# Side-chain substitutions in a minibinder against a BFN domain protein

The target, a BFN domain-containing protein from Chloroflexota, or possibly one domain of it: MIEVEIETIQVSLVSPHRIVVLKEREGERHLPIWIGACETEAIAMRLQNVHTPRPMTHDLLVALLAQFGADLRYILINALRDDTFYAQLVLDVHGREQLVDSRPSDAIAIAVRLEVPIYVAESVLDQAGVLPEKSLLEEHASEELDVFRDFLNQLDLDDIPTD

The starting design, a 71-residue minibinder: LKEMLDAFLRALRSIVDSGKFSALTKMNIQNKAVLRLMEMLREAEDPQDRRDISEALEEVKRIEIDPPPPQ

Predicted structure:
């Protein structure tokens, strides 16, 4: 299994879609995972060190683990089947390993709170890992990207009347 | 302007329909297109230009990037 870290969270400007982007700690591959808005907020608030006066859902989950003596060792994104990512909480409960099935979004939200490692199975990175956008642009030069890039730059000058 | 906006929209749809790019790249491209069109709309004074930019903006927003269920 390969250790990853949260690179960024991408937010659509036109839809409720959110993508968490995980990056290999010692590699170039990124793993984009579509996640829900609530789970996005839970992850983002913790990454920005924003704390609420009452426990949110993922704060409550962490408290329940502690109350019942379950120590989270790490999370593992262990499978991708039919476009669905599967994750596991790897717990130590009274000296015994316990695996709890989870969505990646929930597992990540818990992992950032408990500051434990995030791992991805090699098979998952082989199936869904991608190179950075900059590398893709260099490898897949196309007429469409040229038109798009040119449009983004065309109105950068003072040639357009502002009166 | 309308001709430029039409060429841009055709390029964007070609990129989104392509199998060459990830959903992440497609979403980033759509976001940049939205931001640029909003900037153009803010700066445009001619009523026809504003209508053309606004129409293009709505068309960009309607492009669906094949989203999987949230995970």

The site has two main parts. Target strands and loops present Gln10 through Val14, His17, Ile19 and Trp34, while a helical stretch of the target presents Glu144, Phe148, Phe151 and Leu152. Binder helix 1 lies along that stretch, helix 2 spans both parts, and the tail runs past target Trp34 toward target Phe85 and Ser105.

All structures and binding outcomes here come from computation, not experiment. Each mutant is made from, and compared with, the best design so far, called the baseline. Residues belong to the binder unless marked as the target's.

## M27L and N31I

Q: What happens when two helix 2 residues become branched and hydrophobic?

A: The M27L, N31I mutant is predicted to bind much more weakly. In the baseline, Met27 rests on target Gln10, Val11, Ser12 and Ile19, and Asn31 hydrogen-bonds to the backbone of target Val11 and Leu13. Isoleucine's side chain cannot make those bonds, a plausible cause, but the mutant cannot be placed reliably on the target.

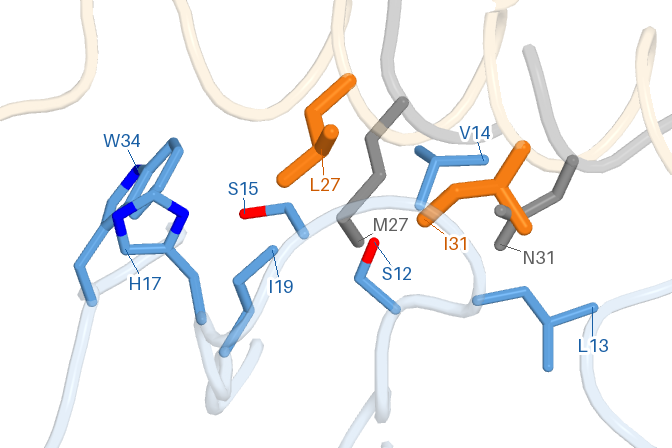
M27L and N31I, with old side chains gray, new ones orange, and target residues including Ser12, Leu13 and Ile19 blue. Throughout, dashed lines are the polar contacts of just the one model drawn; a bond that most other predictions lack is treated as absent in the text.

## M27G and I29L

Q: Suppose position 27 loses its side chain while Ile29 becomes leucine?

A: M27G with I29L is expected to reduce affinity. Leu29 keeps isoleucine's contact with target Phe148, but Gly27 only grazes target Gln10, giving up methionine's packing. That loss, perhaps with glycine's tendency to loosen helices, is the likelier explanation.

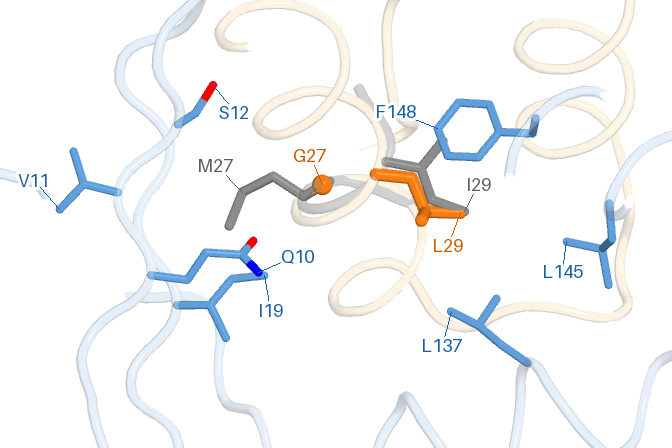
M27G and I29L with target Gln10, Ile19 and Phe148.

## N31D and R36W

Q: How does helix 2 fare with an acid at 31 and an aromatic ring at 36?

A: N31D with R36W comes out far behind in the prediction. Asp31 keeps the bond to target Leu13 but loses the one to target Val11, probably because aspartate lacks asparagine's hydrogen-bond donor. Trp36 still touches target Phe151 and Leu155, without arginine's backbone bond to the latter or its contact with target Leu152. Either substitution could be responsible.

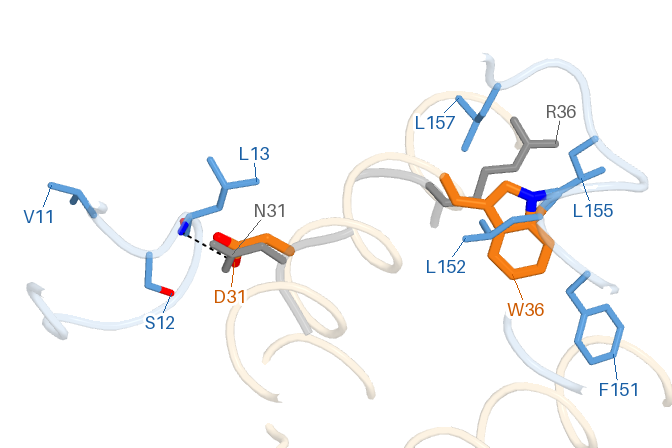
N31D and R36W with target Val11, Leu13, Phe151 and Leu155.

## L24V and P68T

Q: What follows from shortening Leu24 and replacing a tail proline?

A: The L24V, P68T mutant is a poorer predicted binder. Val24, in helix 2, trades target Val21 for target Pro32. Thr68 leaves target Trp34 for target Asp83, and Gln71 loses hydrogen bonds to target Phe85 and Ser105. Proline's rigidity may help position the tail, though the two effects are not separated.

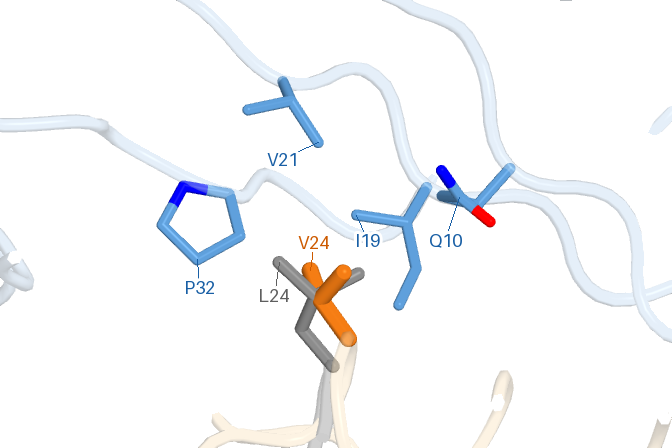
L24V with target Gln10, Ile19, Val21 and Pro32.

## L24W and V34E

Q: And if position 24 grows instead, while 34 takes a charge?

A: L24W with V34E is predicted to be very harmful, and no dependable complex emerges. In the baseline, Leu24 fits against target Gln10, Ile19 and Val21, and Val34, also in helix 2, meets target Leu13. Tryptophan may crowd the first spot, and glutamate may be too polar for the second.

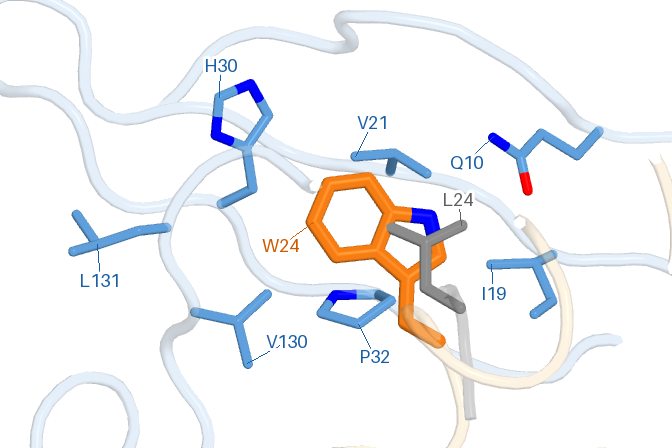
L24W with target Gln10, Ile19, Val21 and Pro32.

## R36W and L37I

Q: What does tryptophan at 36 do with a different partner?

A: R36W with L37I leaves predicted binding about the same, so the baseline stays. Trp36 touches only target Phe151, which Ile37 lets go, while Thr25 and Ile29 pick up target Leu137. Since R36W is tolerated here, N31D becomes the main suspect in the earlier pairing.

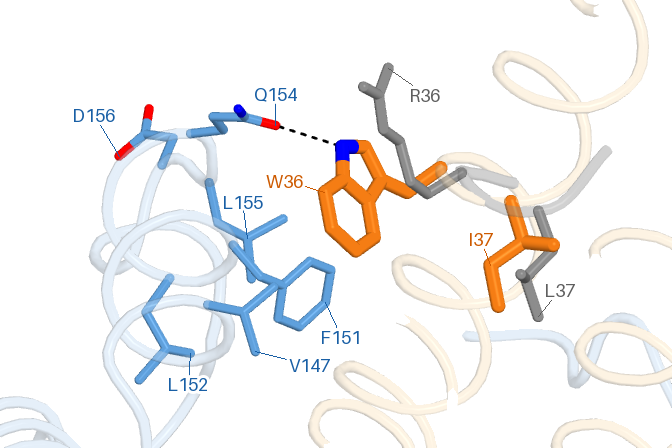
R36W and L37I with target Phe151, Leu152 and Leu155.

## N31I and E45R

Q: What if isoleucine at 31 accompanies a charge reversal in a loop?

A: The N31I, E45R mutant is a far poorer predicted binder, with no trustworthy placement on the target. Glu45 has no stable target contact in the baseline, so suspicion falls on losing Asn31's backbone bonds. Its amide both donates and accepts hydrogen bonds, which neither the isoleucine nor the aspartate side chain can match.

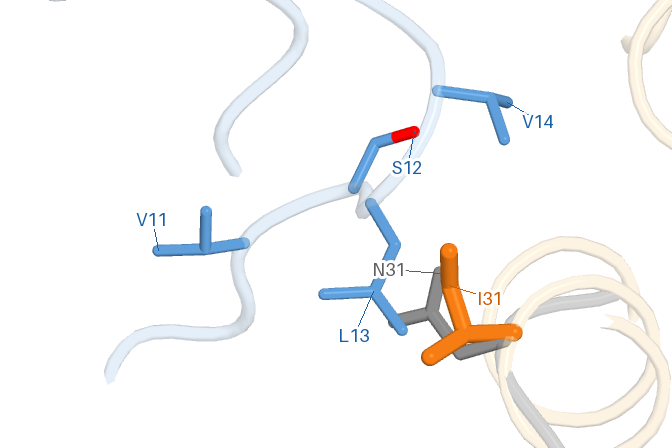
N31I laid onto the earlier design's pose, with target Val11, Ser12, Leu13 and Val14.

## L5F and K32N

Q: How do a ring in helix 1 and a shorter polar residue in helix 2 compare with the baseline?

A: L5F with K32N is predicted to be harmless but offers no clear gain, and is not kept. Phe5 meets target Phe151 as leucine does. Asn32 only brushes target Phe148 and Leu152, suggesting that lysine's packing against the latter is dispensable.

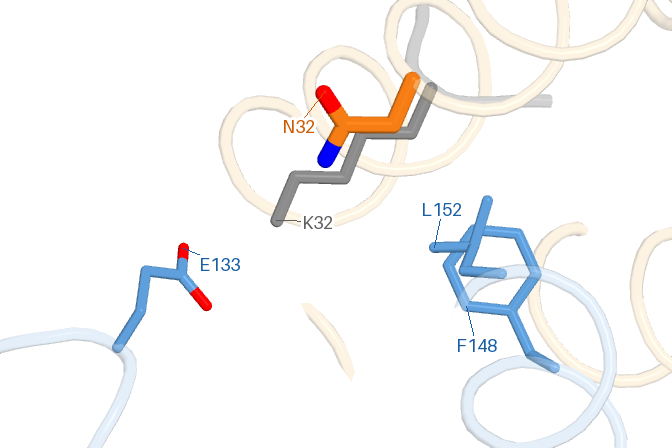
K32N with target Phe148 and Leu152.

## I29L and L37Q

Q: What comes of pairing leucine at 29 with a polar residue at 37?

A: I29L with L37Q comes out about level in the prediction, leaving the baseline in place. Leu29 and Gln37 preserve the contacts with target Phe148 and Phe151 respectively, glutamine perhaps through its methylene groups. The tolerance of I29L points to M27G as the source of the earlier loss.

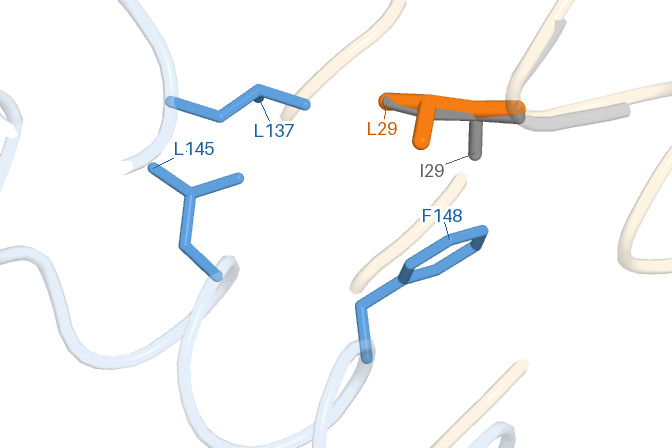
I29L with target Leu137, Leu145 and Phe148.

## F8R and A23T

Q: What happens when Phe8 becomes charged and Ala23 grows?

A: The F8R, A23T mutant is predicted to bind more weakly. Phe8, in helix 1, lies against target Phe148 and Phe151. Arg8 gives up the former, although it bonds to the backbone of target Val147. Thr23 stays on target Trp34, while Gln71 loses target Phe85. A charge in this nonpolar patch may be costly, but A23T could contribute.

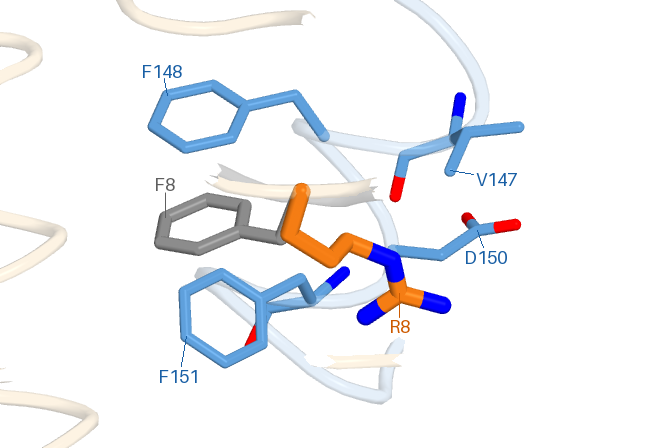
F8R with target Val147, Phe148 and Phe151.

## F8M and L24M

Q: What about methionine at both 8 and 24?

A: F8M with L24M is expected to enhance affinity, and this mutant becomes the baseline. Met8 keeps target Phe148 and Phe151. Met24 holds target Ile19 and exchanges target Gln10 and Val21 for target Pro32. Met27 also gains target Trp34, and Ala33 gains target Phe148. Flexible nonpolar chains may let the helices settle more closely, though neither substitution is tested alone.

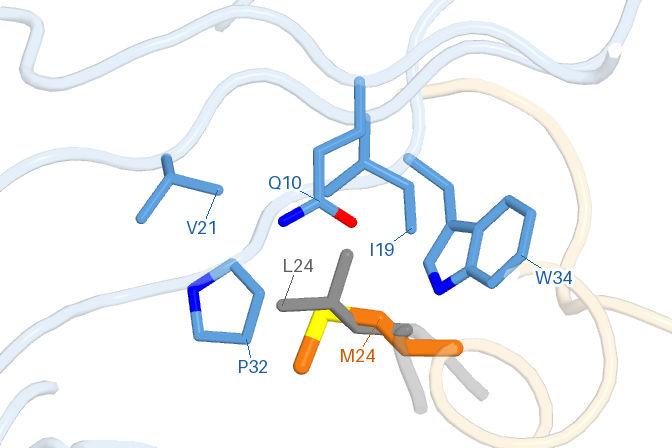
L24M with target Ile19, Pro32 and Trp34.

## M8F and K32R

Q: Does it matter if phenylalanine returns to 8 while Lys32 becomes arginine?

A: M8F with K32R makes little difference to predicted affinity, so Met8 and Lys32 stay. Phe8 touches the same target rings as methionine, while Arg32 only skims target Phe148 and Leu152, where lysine packs. This hints that L24M supplies the preceding gain, unless K32R masks an effect.

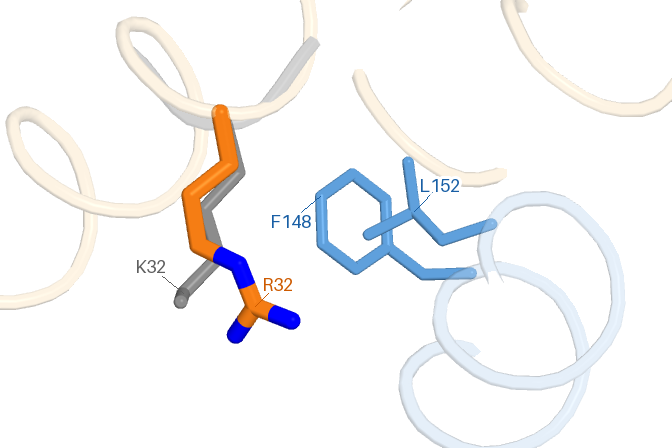
K32R with target Phe148 and Leu152.

## K20R and Q71M

Q: How do arginine in the loop before helix 2 and methionine at the tail's tip fare?

A: K20R with Q71M comes out behind in the prediction. Arg20 bonds to target His140, which lysine hardly reaches. However, Gln71 nestles among target Ile33, Thr84, Phe85 and Pro104 and hydrogen-bonds to target Trp34, Phe85 and Ser105, partly through its backbone. Met71 merely grazes target Gly36 and Arg103, and Pro67 and Pro70 lose contacts too. Glutamine probably anchors the tail.

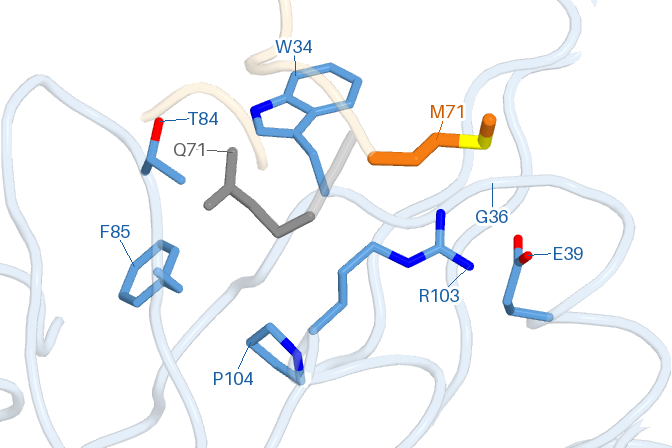
Q71M with target Trp34, Gly36, Phe85 and Arg103.

## L12F and P67V

Q: What results from a ring at 12 in helix 1 and valine at 67 in the tail?

A: The L12F, P67V mutant is predicted to bind more tightly, and both substitutions join the baseline. Leu12 has no lasting target contact, whereas Phe12 reaches target Phe148. Val67 keeps proline's contacts with target His17 and Trp34. The new aromatic packing is the more visible explanation, but valine may contribute.

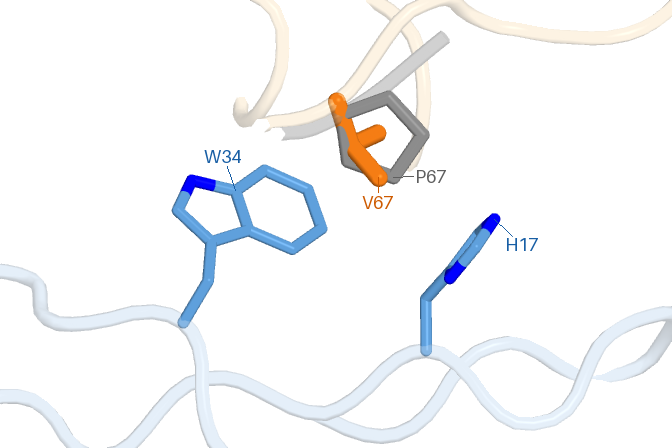
P67V with target His17 and Trp34.

## M27T and Q30V

Q: How does helix 2 respond to two short, beta-branched side chains?

A: M27T with Q30V is expected to reduce affinity sharply. Thr27 retains target Ser12 and Ile19 but loses target Gln10 and Trp34. Val30 sits on target Val14 as glutamine does. Lost reach at 27 is a plausible cause, and both new residues tend to suit helices less well.

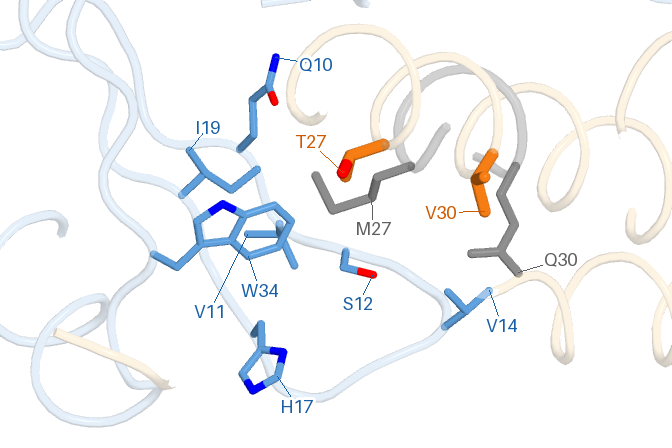
M27T and Q30V with target Gln10, Ser12, Val14, Ile19 and Trp34.

## A11D and E39A

Q: What if helix 1 gains an acid and helix 2 loses one?

A: A11D with E39A is predicted to be roughly neutral and is not carried forward. Ala11 touches target Glu144 and Val147, whereas Asp11 bonds to the backbone of target Val147 and Phe148. Ala39 removes a like charge near target Asp156. Both changes look useful, so the contacts do not readily explain the tie.

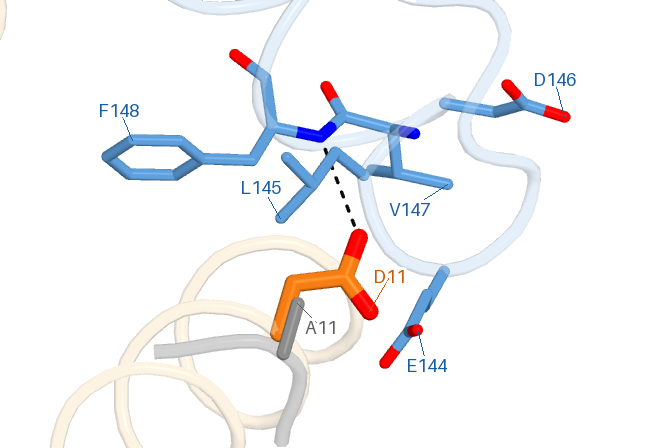
A11D with target Glu144, Val147 and Phe148.

## M24Y and M40L

Q: What do tyrosine at 24 and leucine at 40 do for helix 2?

A: The M24Y, M40L mutant is a poorer predicted binder. Tyr24 keeps methionine's partners, adds target Val21 and Val130, and bonds to target Gln10. Leu40 keeps target Phe151 and adds target Leu155. These added contacts do not account for the decline, though a bulky ring at 24 may carry a cost, as suspected for tryptophan.

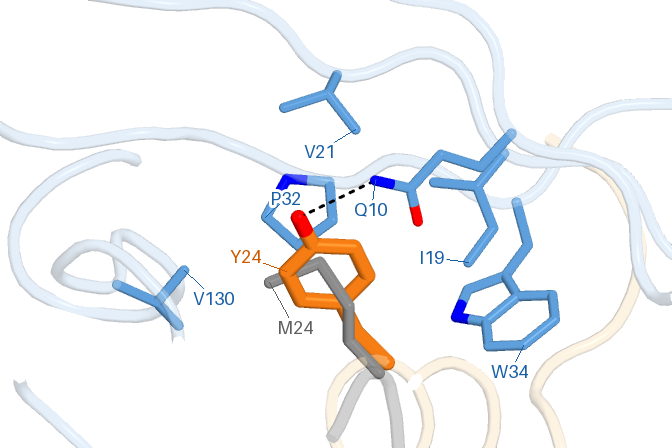
M24Y with target Gln10, Ile19, Val21, Pro32 and Val130.

## The design with F8M, L12F, L24M and P67V

The best design carries these four substitutions and is predicted to bind much more tightly than the start, with a confidently modelled interface.

Its sequence: LKEMLDAMLRAFRSIVDSGKFSAMTKMNIQNKAVLRLMEMLREAEDPQDRRDISEALEEVKRIEIDVPPPQ

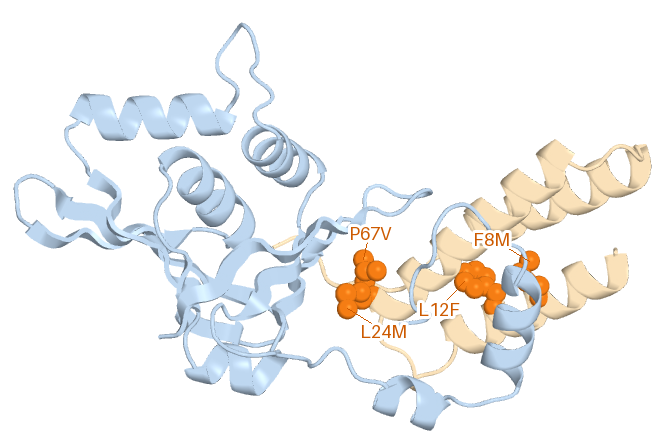
The final complex, with the target pale blue, the binder pale orange, and the side chains changed by F8M, L12F, L24M and P67V as orange spheres.

## What this target wants from a binder

Against the target's Phe148 and Phe151, the predictions favor nonpolar side chains from helix 1: methionine or phenylalanine at binder position 8, and phenylalanine at 12. Over the target's Ile19, Pro32 and Trp34, they favor long, flexible methionines at 24 and 27, with valine at 67 and proline at 68. They also favor two amides that bond to the target's backbone, Asn31 and Gln71. Binder positions 5, 11, 29, 32, 36, 37 and 39 appear more forgiving.

Because substitutions come in pairs, each preference is an inference. With that caution, the predictions argue against replacing either amide, shortening or branching Met27, placing valine or a large ring at 24, or putting a charge at 8 or 34.